Side-chain replacements in a nanobody directed at a DUF1207 protein

The target was a bacterial DUF1207 domain-containing protein. Its site consisted mostly of loops, in which prolines and aromatic residues lay among charged side chains.

The target sequence was: MVKHFLLLSLCFFLAGRAFGSNSRLGLELLPKGRPFRLTFTDPREIRMGINFQGNSVINATVGNYFSLLGIEPAESNPEEPKKGFHFGLEGAGYFTMRQAEKRFPLETADGLIGAYFEGAYGDWQAQLRMTHISAHLADGSSATPIAYSREFIALRFGYVPYQELQVFGGIHYLVNSIPQLRPWTFQLGSSYFIPINYSLVPFAGFDLKWRQESPVNPSFQVMLGLALNNPPESYHSFRFYYAYYTGADARGQFYNQVVTTHTVGIDMQI

The starting nanobody (VHH) sequence was: DVQLQESGGGLVQAGGSLRLSCAASGSNFFFKSMGWWRQAPGKEREFVARIYANESTKLADSVKGRFTISIDSAENTLALQMNRLKPEDTAVYYCFAYYKTVYWGQGTQVTVSS

Predicted structure:
């Protein structure tokens, strides 16, 4: 532990000295504007959102990425590729409320906390996440609770040749899990925005996951909607959407179940 | 046919302020970034400031703390707020926008008298 921290510190010190002549590293605390574009077509992407599954189920996600440290070198030519690297913390809560008579009691709550490293070079983006998830039944559930937790790493890549298009993929590995689950997941997805005006932009996209742990594969989402307050990477962007999902239940308490859902919702990134 | 139009240039005394604006027209796509370069007489063009679609910004060292770049969402225009101006800031200021290629404006003159 200490030996590795000392080595990393030395590497940063040496890198700083190597770049100390005519270029600046652009080291920033609490930087704004993450280099890795949000993969919002992933049903479990960290965001602020609410959706409705028919007239009986409400899902809410409360979460964000918070960059602590960034390296964003100065760029002297407009055609130079965007460059940036961030380290930060991530957190989210995922809540499902299910109708019981005239109320919507909380059925499940999944909690997420982790750290990330991410960067961009021109149109290419990469992200490494190290994440813990716990999953809980709440008073609105009649199911029998299980002990559930997981720790995973996720390596994701993105390609954004223009603001309208993102193609992304990922490899996820469970380092630990309770119950013990097969560790590999592979991901592929994309989103596209039709550039018709600045205040209203139609979009579509998808997310595919092949998960060793899943009773069925792939898990698949298609998302269609309208985005307000563009551009797509803006912190103020709001999305109104319809999503079709089929695959493994994303909630940890029901990890071995298969669902097919239709949702309408809104989300944003603060 | 993308066109960039700068405005807000002029003459100001040292220590004063100016706000430059740049309006983009003729595009049906989102720019990756927009920004400002300047060129003083007899000198090479010099980077001033850049803003990306995710609202992250970059500023030249010579203007940090004095200049602020922003997008005015109400007017859909790029702005450069220039405070505590110095005679060394005298130049033609060019707006740029980048998508697959760089688009340039015609330039606006800023003159700072001592």
């Amino acid at each position: 532990m200490v030996k590795h921290f000392l080595l990393l510190s030395l590497c940063f010190f040496l890198a700083g000295r190597a770049f100390g002549s005519n270029s600046r590293l652009g080291l920033e605390l609490l930087p704004k504007g993450r280099p890795f574009r949000l993969t919002f077509t992933d049903p479990r992407e960290i965001r602020m959102g609410i959706n409705f599954q028919g007239n009986s189920v409400i899902n809410a996600t409360v979460g964000n990425y918070f960059s602590l440290l960034g390296i964003e070198p100065a760029e002297s030519n407009p055609e130079e590729p965007k460059k940036g690297f961030h380290f930060g913390l991530e957190g989210a809560g995922y809540f499902t409320m299910r109708q019981a008579e005239k109320r919507f009691p909380l059925e499940t709550a999944d909690g997420l906390i982790g750290a990330y490293f991410e960067g961009a070079y021109g149109d290419w983006q990469a992200q490494l996440r190290m994440t813990h998830i716990s999953a809980h039944l709440a008073d609105g559930s009649s199911a029998t609770p299980i002990a559930y937790s997981r720790e995973f790493i996720a390596l994701r890549f993105g390609y954004v040749p223009y603001q309208e298009l993102q193609v992304f993929g990922g490899i996820h590995y469970l380092v630990n899990s309770i119950p013990q689950l097969r560790p590999w997941t592979f991901q592929l997805g994309s989103s596209y925005f039709i550039p018709i005006n600045y205040s209203l932009v139609p979009f579509a996209g998808f997310d595919l996951k092949w998960r060793q742990e899943s009773p069925v594969n792939p898990s698949f989402q298609v998302m269609l909607g309208l985005a307000l307050n563009n551009p797509p990477e803006s912190y103020h962007s709001f999305r109104f959407y319809y999503a079709y999902y089929t695959g493994a239940d994303a909630r940890g308490q029901f990890y071995n179940q298969v669902v097919t859902t239709h949702t309408v919702g809104i989300d944003m990134q603060i | 046919d993308v066109q960039l139009q700068e405005s807000g240039g002029g003459l100001v005394q040292a220590g004063g302020s100016l706000r430059l604006s740049c309006a983009a027209s003729g595009s049906n796509f989102f720019f990756k970034s927009m920004g400002w370069w300047r060129q003083a007489p007899g000198k090479e063009r010099e980077f001033v400031a850049r803003i990306y679609a995710n609202e992250s910004t970059k500023l030249a060292d010579s203007v940090k703390g004095r200049f602020t770049i922003s997008i005015d969402s109400a007017e859909n225009t790029l702005a450069l707020q220039m405070n505590r101006l110095k005679p060394e800031d005298t130049a033609v200021y060019y707006c740029f926008a980048y998508y697959k290629t760089v688009y340039w404006g015609q330039g606006t003159q800023v003159t700072v008298s001592s």

All structures and changes in binding were computed, with none measured by experiment. Residues were numbered sequentially along each chain, not by an antibody convention. Each trial was made on, and compared with, the best design so far, termed the working design.

The first trial put arginine in place of Lys100 in the binder's CDR3, and the variant was predicted to associate about as readily as the starting design. Lysine had only grazed target Tyr162, whereas arginine rested against it. The closer contact, with the charge unchanged, brought no evident benefit and was not kept.

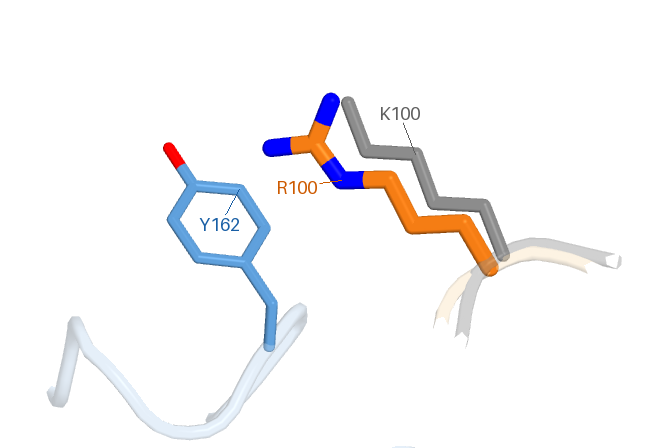
Arginine (orange) in place of binder Lys100 (gray), with target Tyr162 (blue). Here and below, any dashes link polar atoms that lie close in one sampled model; the discussion ignores those that don't recur across predictions.

With tyrosine in place of Phe30 in CDR1, the complex was expected to be less stable. Phenylalanine had nestled among target Gln163, Glu164, Pro195, Tyr198, Val201 and Asn230 to Pro232. Tyrosine formed a hydrogen bond to target Asn229 but lost Glu164, Pro195, Tyr198 and Val201. Its hydroxyl probably suited this partly nonpolar pocket poorly, and phenylalanine stayed.

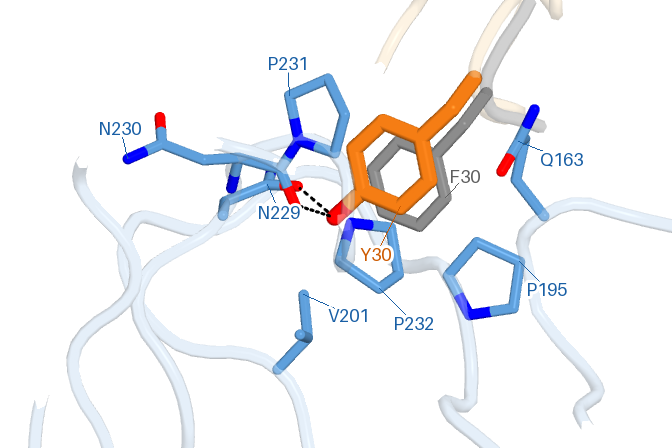
Tyrosine in place of binder Phe30, with target residues including Gln163, Pro195, Val201 and Asn229.

The next trial combined leucine in place of Phe29 and proline in place of Phe30 in CDR1 with leucine in place of Phe96 in CDR3, and predicted binding was far worse. Phe30 had filled its pocket, Phe29 had brushed the edge, and Phe96 had met target Pro78. The variant could not be placed reliably on the target, so its contacts offered no explanation. All three replacements were discarded, with none individually to blame.

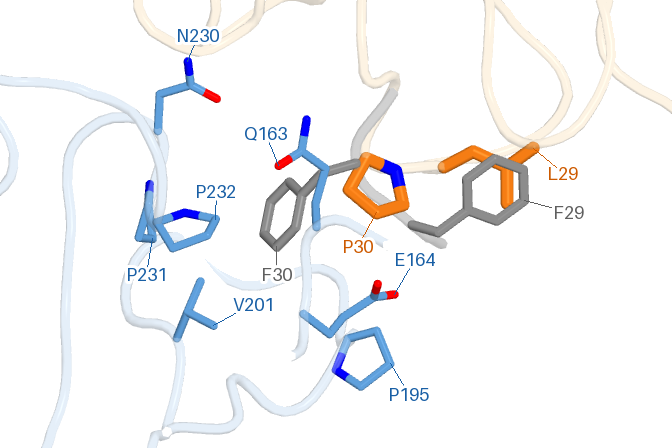
Proline and leucine in place of binder Phe30 and Phe29, with target residues including Glu164, Pro195 and Val201.

The variant with arginine in place of Tyr99 in CDR3 was modelled as engaging the target more strongly. Arginine preserved the packing against target Tyr162 and added a salt bridge to Glu164, while binder Lys32 gained a hydrogen bond to the backbone of target Val160. A long, positively tipped side chain apparently served both the aromatic ring and the nearby acid. This became the working design.

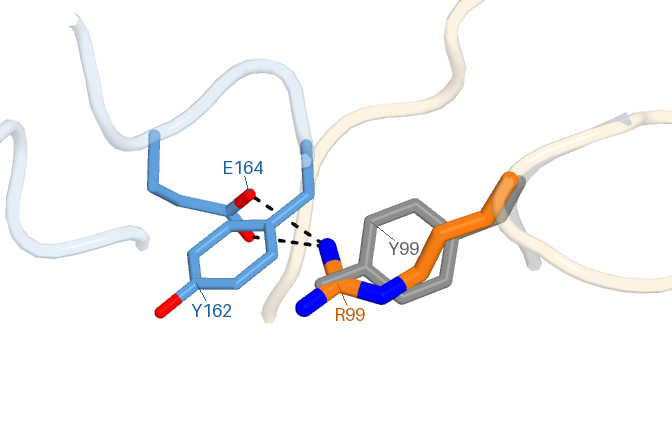
Arginine in place of binder Tyr99, with target Tyr162 and Glu164.

Computed binding with methionine in place of binder Phe30 remained comparable. Methionine kept target Gln163, Glu164, Pro195 and Val201, and traded Tyr198 and Pro232 for Phe193. A flexible nonpolar chain thus seemed able to stand in for the ring, but the working design was left unchanged.

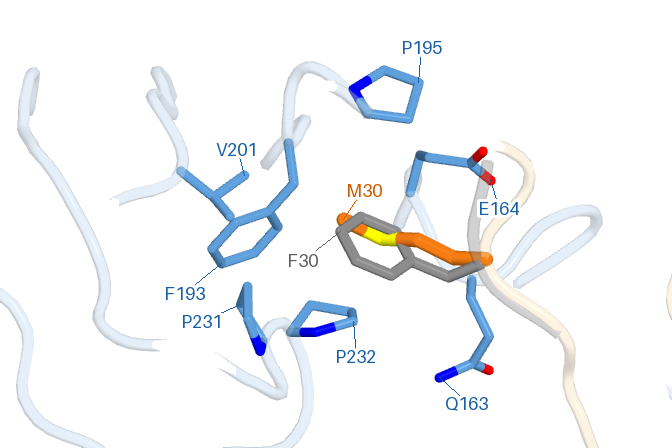
Methionine in place of binder Phe30, with target residues including Phe193, Pro195 and Val201.

With isoleucine in place of Lys58 in CDR2, the predicted affinity was about the same. Lysine's salt bridge to target Glu72 and its hydrogen bond to that residue's backbone gave way to packing against target Ala74 and Glu75. The charge pair appeared dispensable, although isoleucine was not adopted.

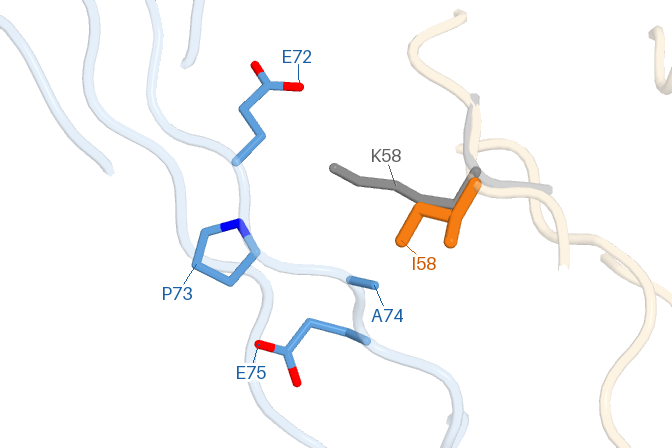
Isoleucine in place of binder Lys58, with target Glu72, Pro73, Ala74 and Glu75.

Serine in place of Asn28 in CDR1 gave a variant expected to associate about as readily as the working design. Asparagine had lain just within reach of target Pro195 and Ile196, and serine only skimmed Pro195. Neither small polar residue seemed to contribute much, and asparagine was retained.

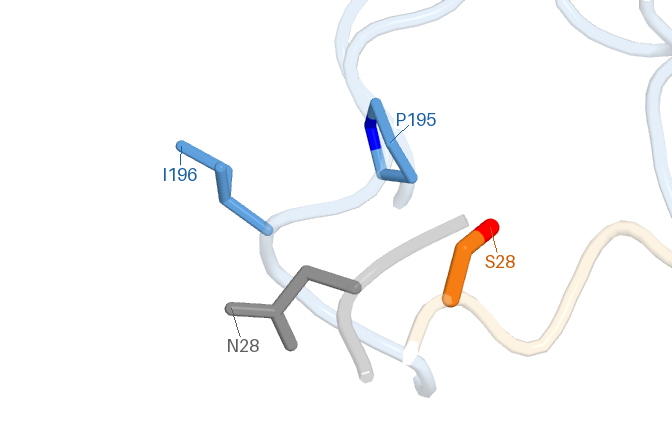
Serine in place of binder Asn28, with target Pro195 and Ile196.

When the binder acquired aspartate in place of Tyr52 in CDR2, the complex was predicted to be more stable. Tyrosine had hydrogen-bonded to target Glu75 and leaned on Lys82, whereas aspartate lay against target Pro81 and hydrogen-bonded to the Lys82 backbone. Binder Ser33 gained a bond to the backbone of target Glu79, and binder Lys32 gained packing against target Pro81 and Tyr162, although binder Arg50 and Lys58 lost contacts. The shorter side chain may have let this target loop settle more favorably against the binder. Aspartate was carried forward.

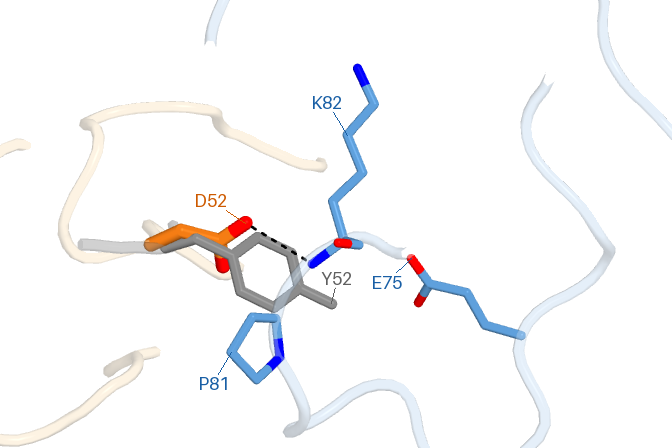
Aspartate in place of binder Tyr52, with target Glu75, Pro81 and Lys82.

With isoleucine in place of Phe30, tyrosine in place of Lys32 and valine in place of Asp52, the nanobody was predicted to bind far worse. No dependable arrangement of the complex emerged. The replacements removed the pocket's phenylalanine, the CDR1 charge that paired with target Asp123, and the carboxylate bonded to the target Lys82 backbone. Any of these losses could have mattered, and the variant was dropped.

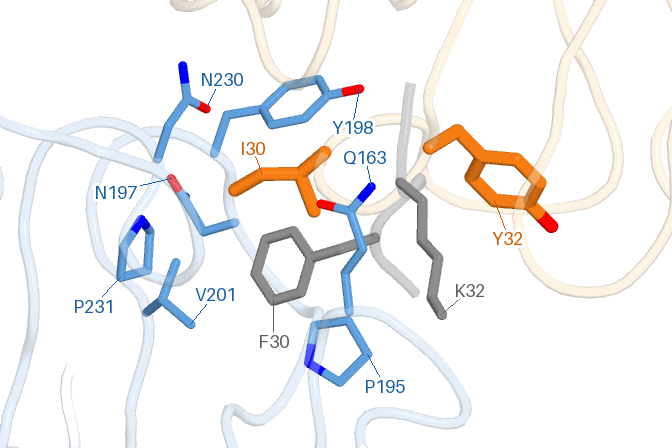
Isoleucine and tyrosine in place of binder Phe30 and Lys32, with target residues including Gln163, Pro195 and Tyr198.

Modelled binding with isoleucine in place of Asn54 in CDR2 deteriorated. Asparagine had touched target Gly33 and Glu233 and hydrogen-bonded to the Arg34 backbone, but isoleucine kept only Gly33. Binder Ser33, Arg50 and Lys100 also lost contacts. A branched hydrocarbon probably could not replace the amide at this polar patch, and asparagine remained.

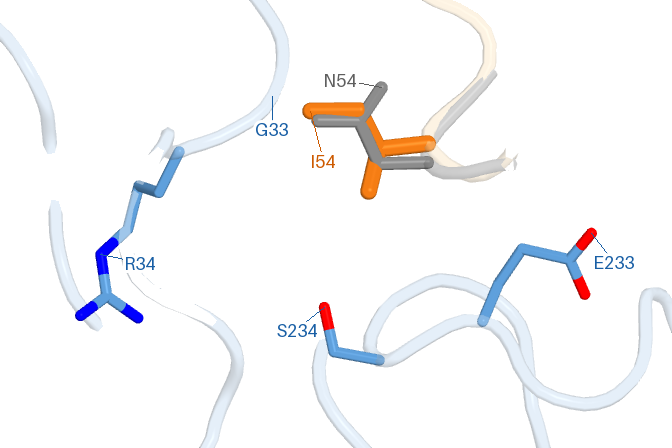
Isoleucine in place of binder Asn54, with target Gly33, Arg34, Glu233 and Ser234.

After leucine was put in place of binder Phe30, the computed affinity was essentially unchanged. Leucine lost target Tyr198 and Val201 but held Gln163, Glu164, Pro195 and Pro232, and its backbone hydrogen-bonded to Glu164. The pocket again seemed to accept a nonpolar substitute, though this one was not kept.

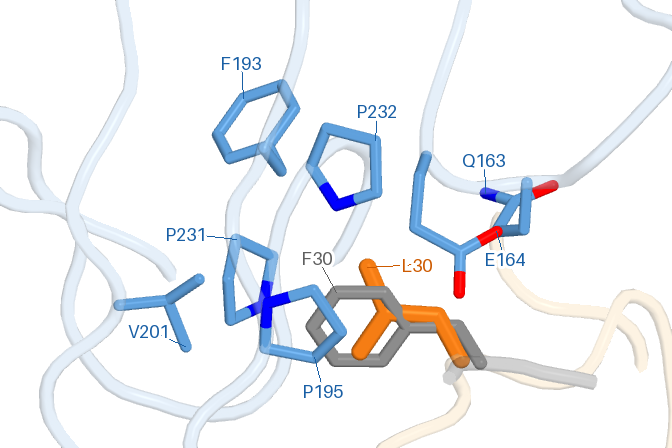
Leucine in place of binder Phe30, with target residues including Gln163, Glu164, Pro195 and Pro232.

A binder with isoleucine in place of Asp52, arginine in place of Ser56 and isoleucine in place of Arg99 was predicted to associate far less readily. Ile52 still met target Pro81 but lost the bond to the Lys82 backbone, and Ile99 made no lasting contact, giving up target Tyr162 and Glu164. Arg56, in CDR2, bonded to the backbone of the target's Lys32, while binder Arg50 came close to the like charge of target Lys82. Lost polar contacts and repulsion were both plausible causes that this trial could not separate. The variant was set aside.

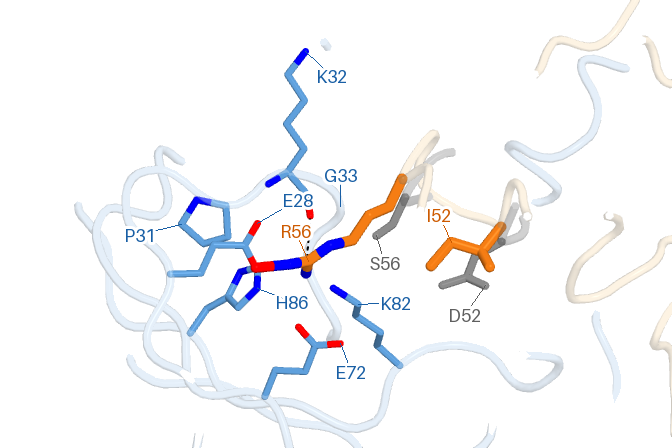
Arginine and isoleucine in place of binder Ser56 and Asp52, with target residues including Lys32, Gly33 and Lys82.

Given methionine in place of Phe30, tyrosine in place of Ser56 and leucine in place of Lys58, the binder was expected to form a more stable complex. Met30 exchanged target Pro232 for Phe193 and kept the other pocket contacts. Tyr56 lay against target Lys82, which serine had scarcely reached. Leu58 had no persistent partner where lysine had touched target Glu75, and binder Asn54 lost target Gly33 and Arg34. Methionine alone had been neutral in an earlier background, so the ring's packing against lysine may have helped, but no replacement was isolated here. All three entered the working design.

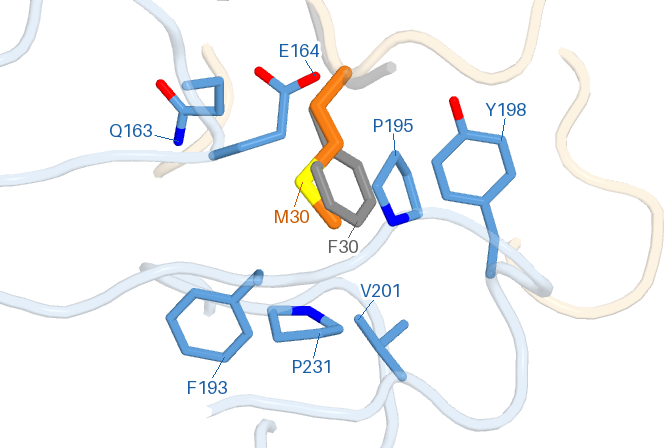
Methionine in place of binder Phe30, with target residues including Phe193, Pro195, Tyr198 and Val201.

With phenylalanine in place of Arg99, the binder was computed to bind far worse. The ring still met target Tyr162, but the salt bridge to Glu164 vanished, and binder Met30 lost target Pro195 and Val201. As with the original tyrosine, aromatic packing apparently could not match packing combined with a positive charge. Arginine was retained.

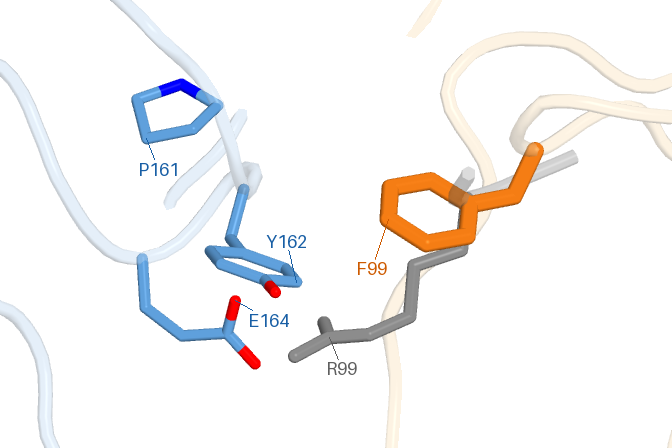
Phenylalanine in place of binder Arg99, with target Pro161, Tyr162 and Glu164.

The best design overall therefore carried Met30, Asp52, Tyr56, Leu58 and Arg99. It was predicted to bind far better than the starting nanobody, and its interface was modelled with confidence.

Its sequence was: DVQLQESGGGLVQAGGSLRLSCAASGSNFMFKSMGWWRQAPGKEREFVARIDANEYTLLADSVKGRFTISIDSAENTLALQMNRLKPEDTAVYYCFAYRKTVYWGQGTQVTVSS

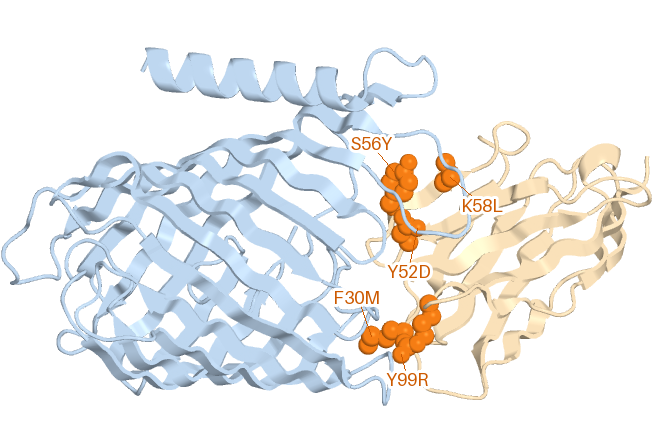
The final complex, with the target pale blue, the binder pale orange and side chains differing from the start as orange spheres.

Taken together, the predictions favored a binder that paired nonpolar packing with specific polar contacts. At binder position 30 they favored methionine, phenylalanine or leucine in the pocket around target Pro195. They favored arginine at 99, spanning target Tyr162 and Glu164, aspartate at 52 beside target Pro81 and Lys82, and asparagine at 54. Tyrosine at 56 and leucine at 58 were supported only in combination, while single replacements at 28, 58 and 100 mattered little. In the final model, binder Lys32 and Lys100 paired with target Asp123, and binder Ser33, Trp37 and Arg50 held the target loop from Pro78 to Pro81, although the need for these contacts was not tested separately. The predictions disfavored tyrosine at 30, isoleucine at 54 and uncharged aromatic residues at 99, as well as the combinations that removed several established aromatic or charged contacts at once.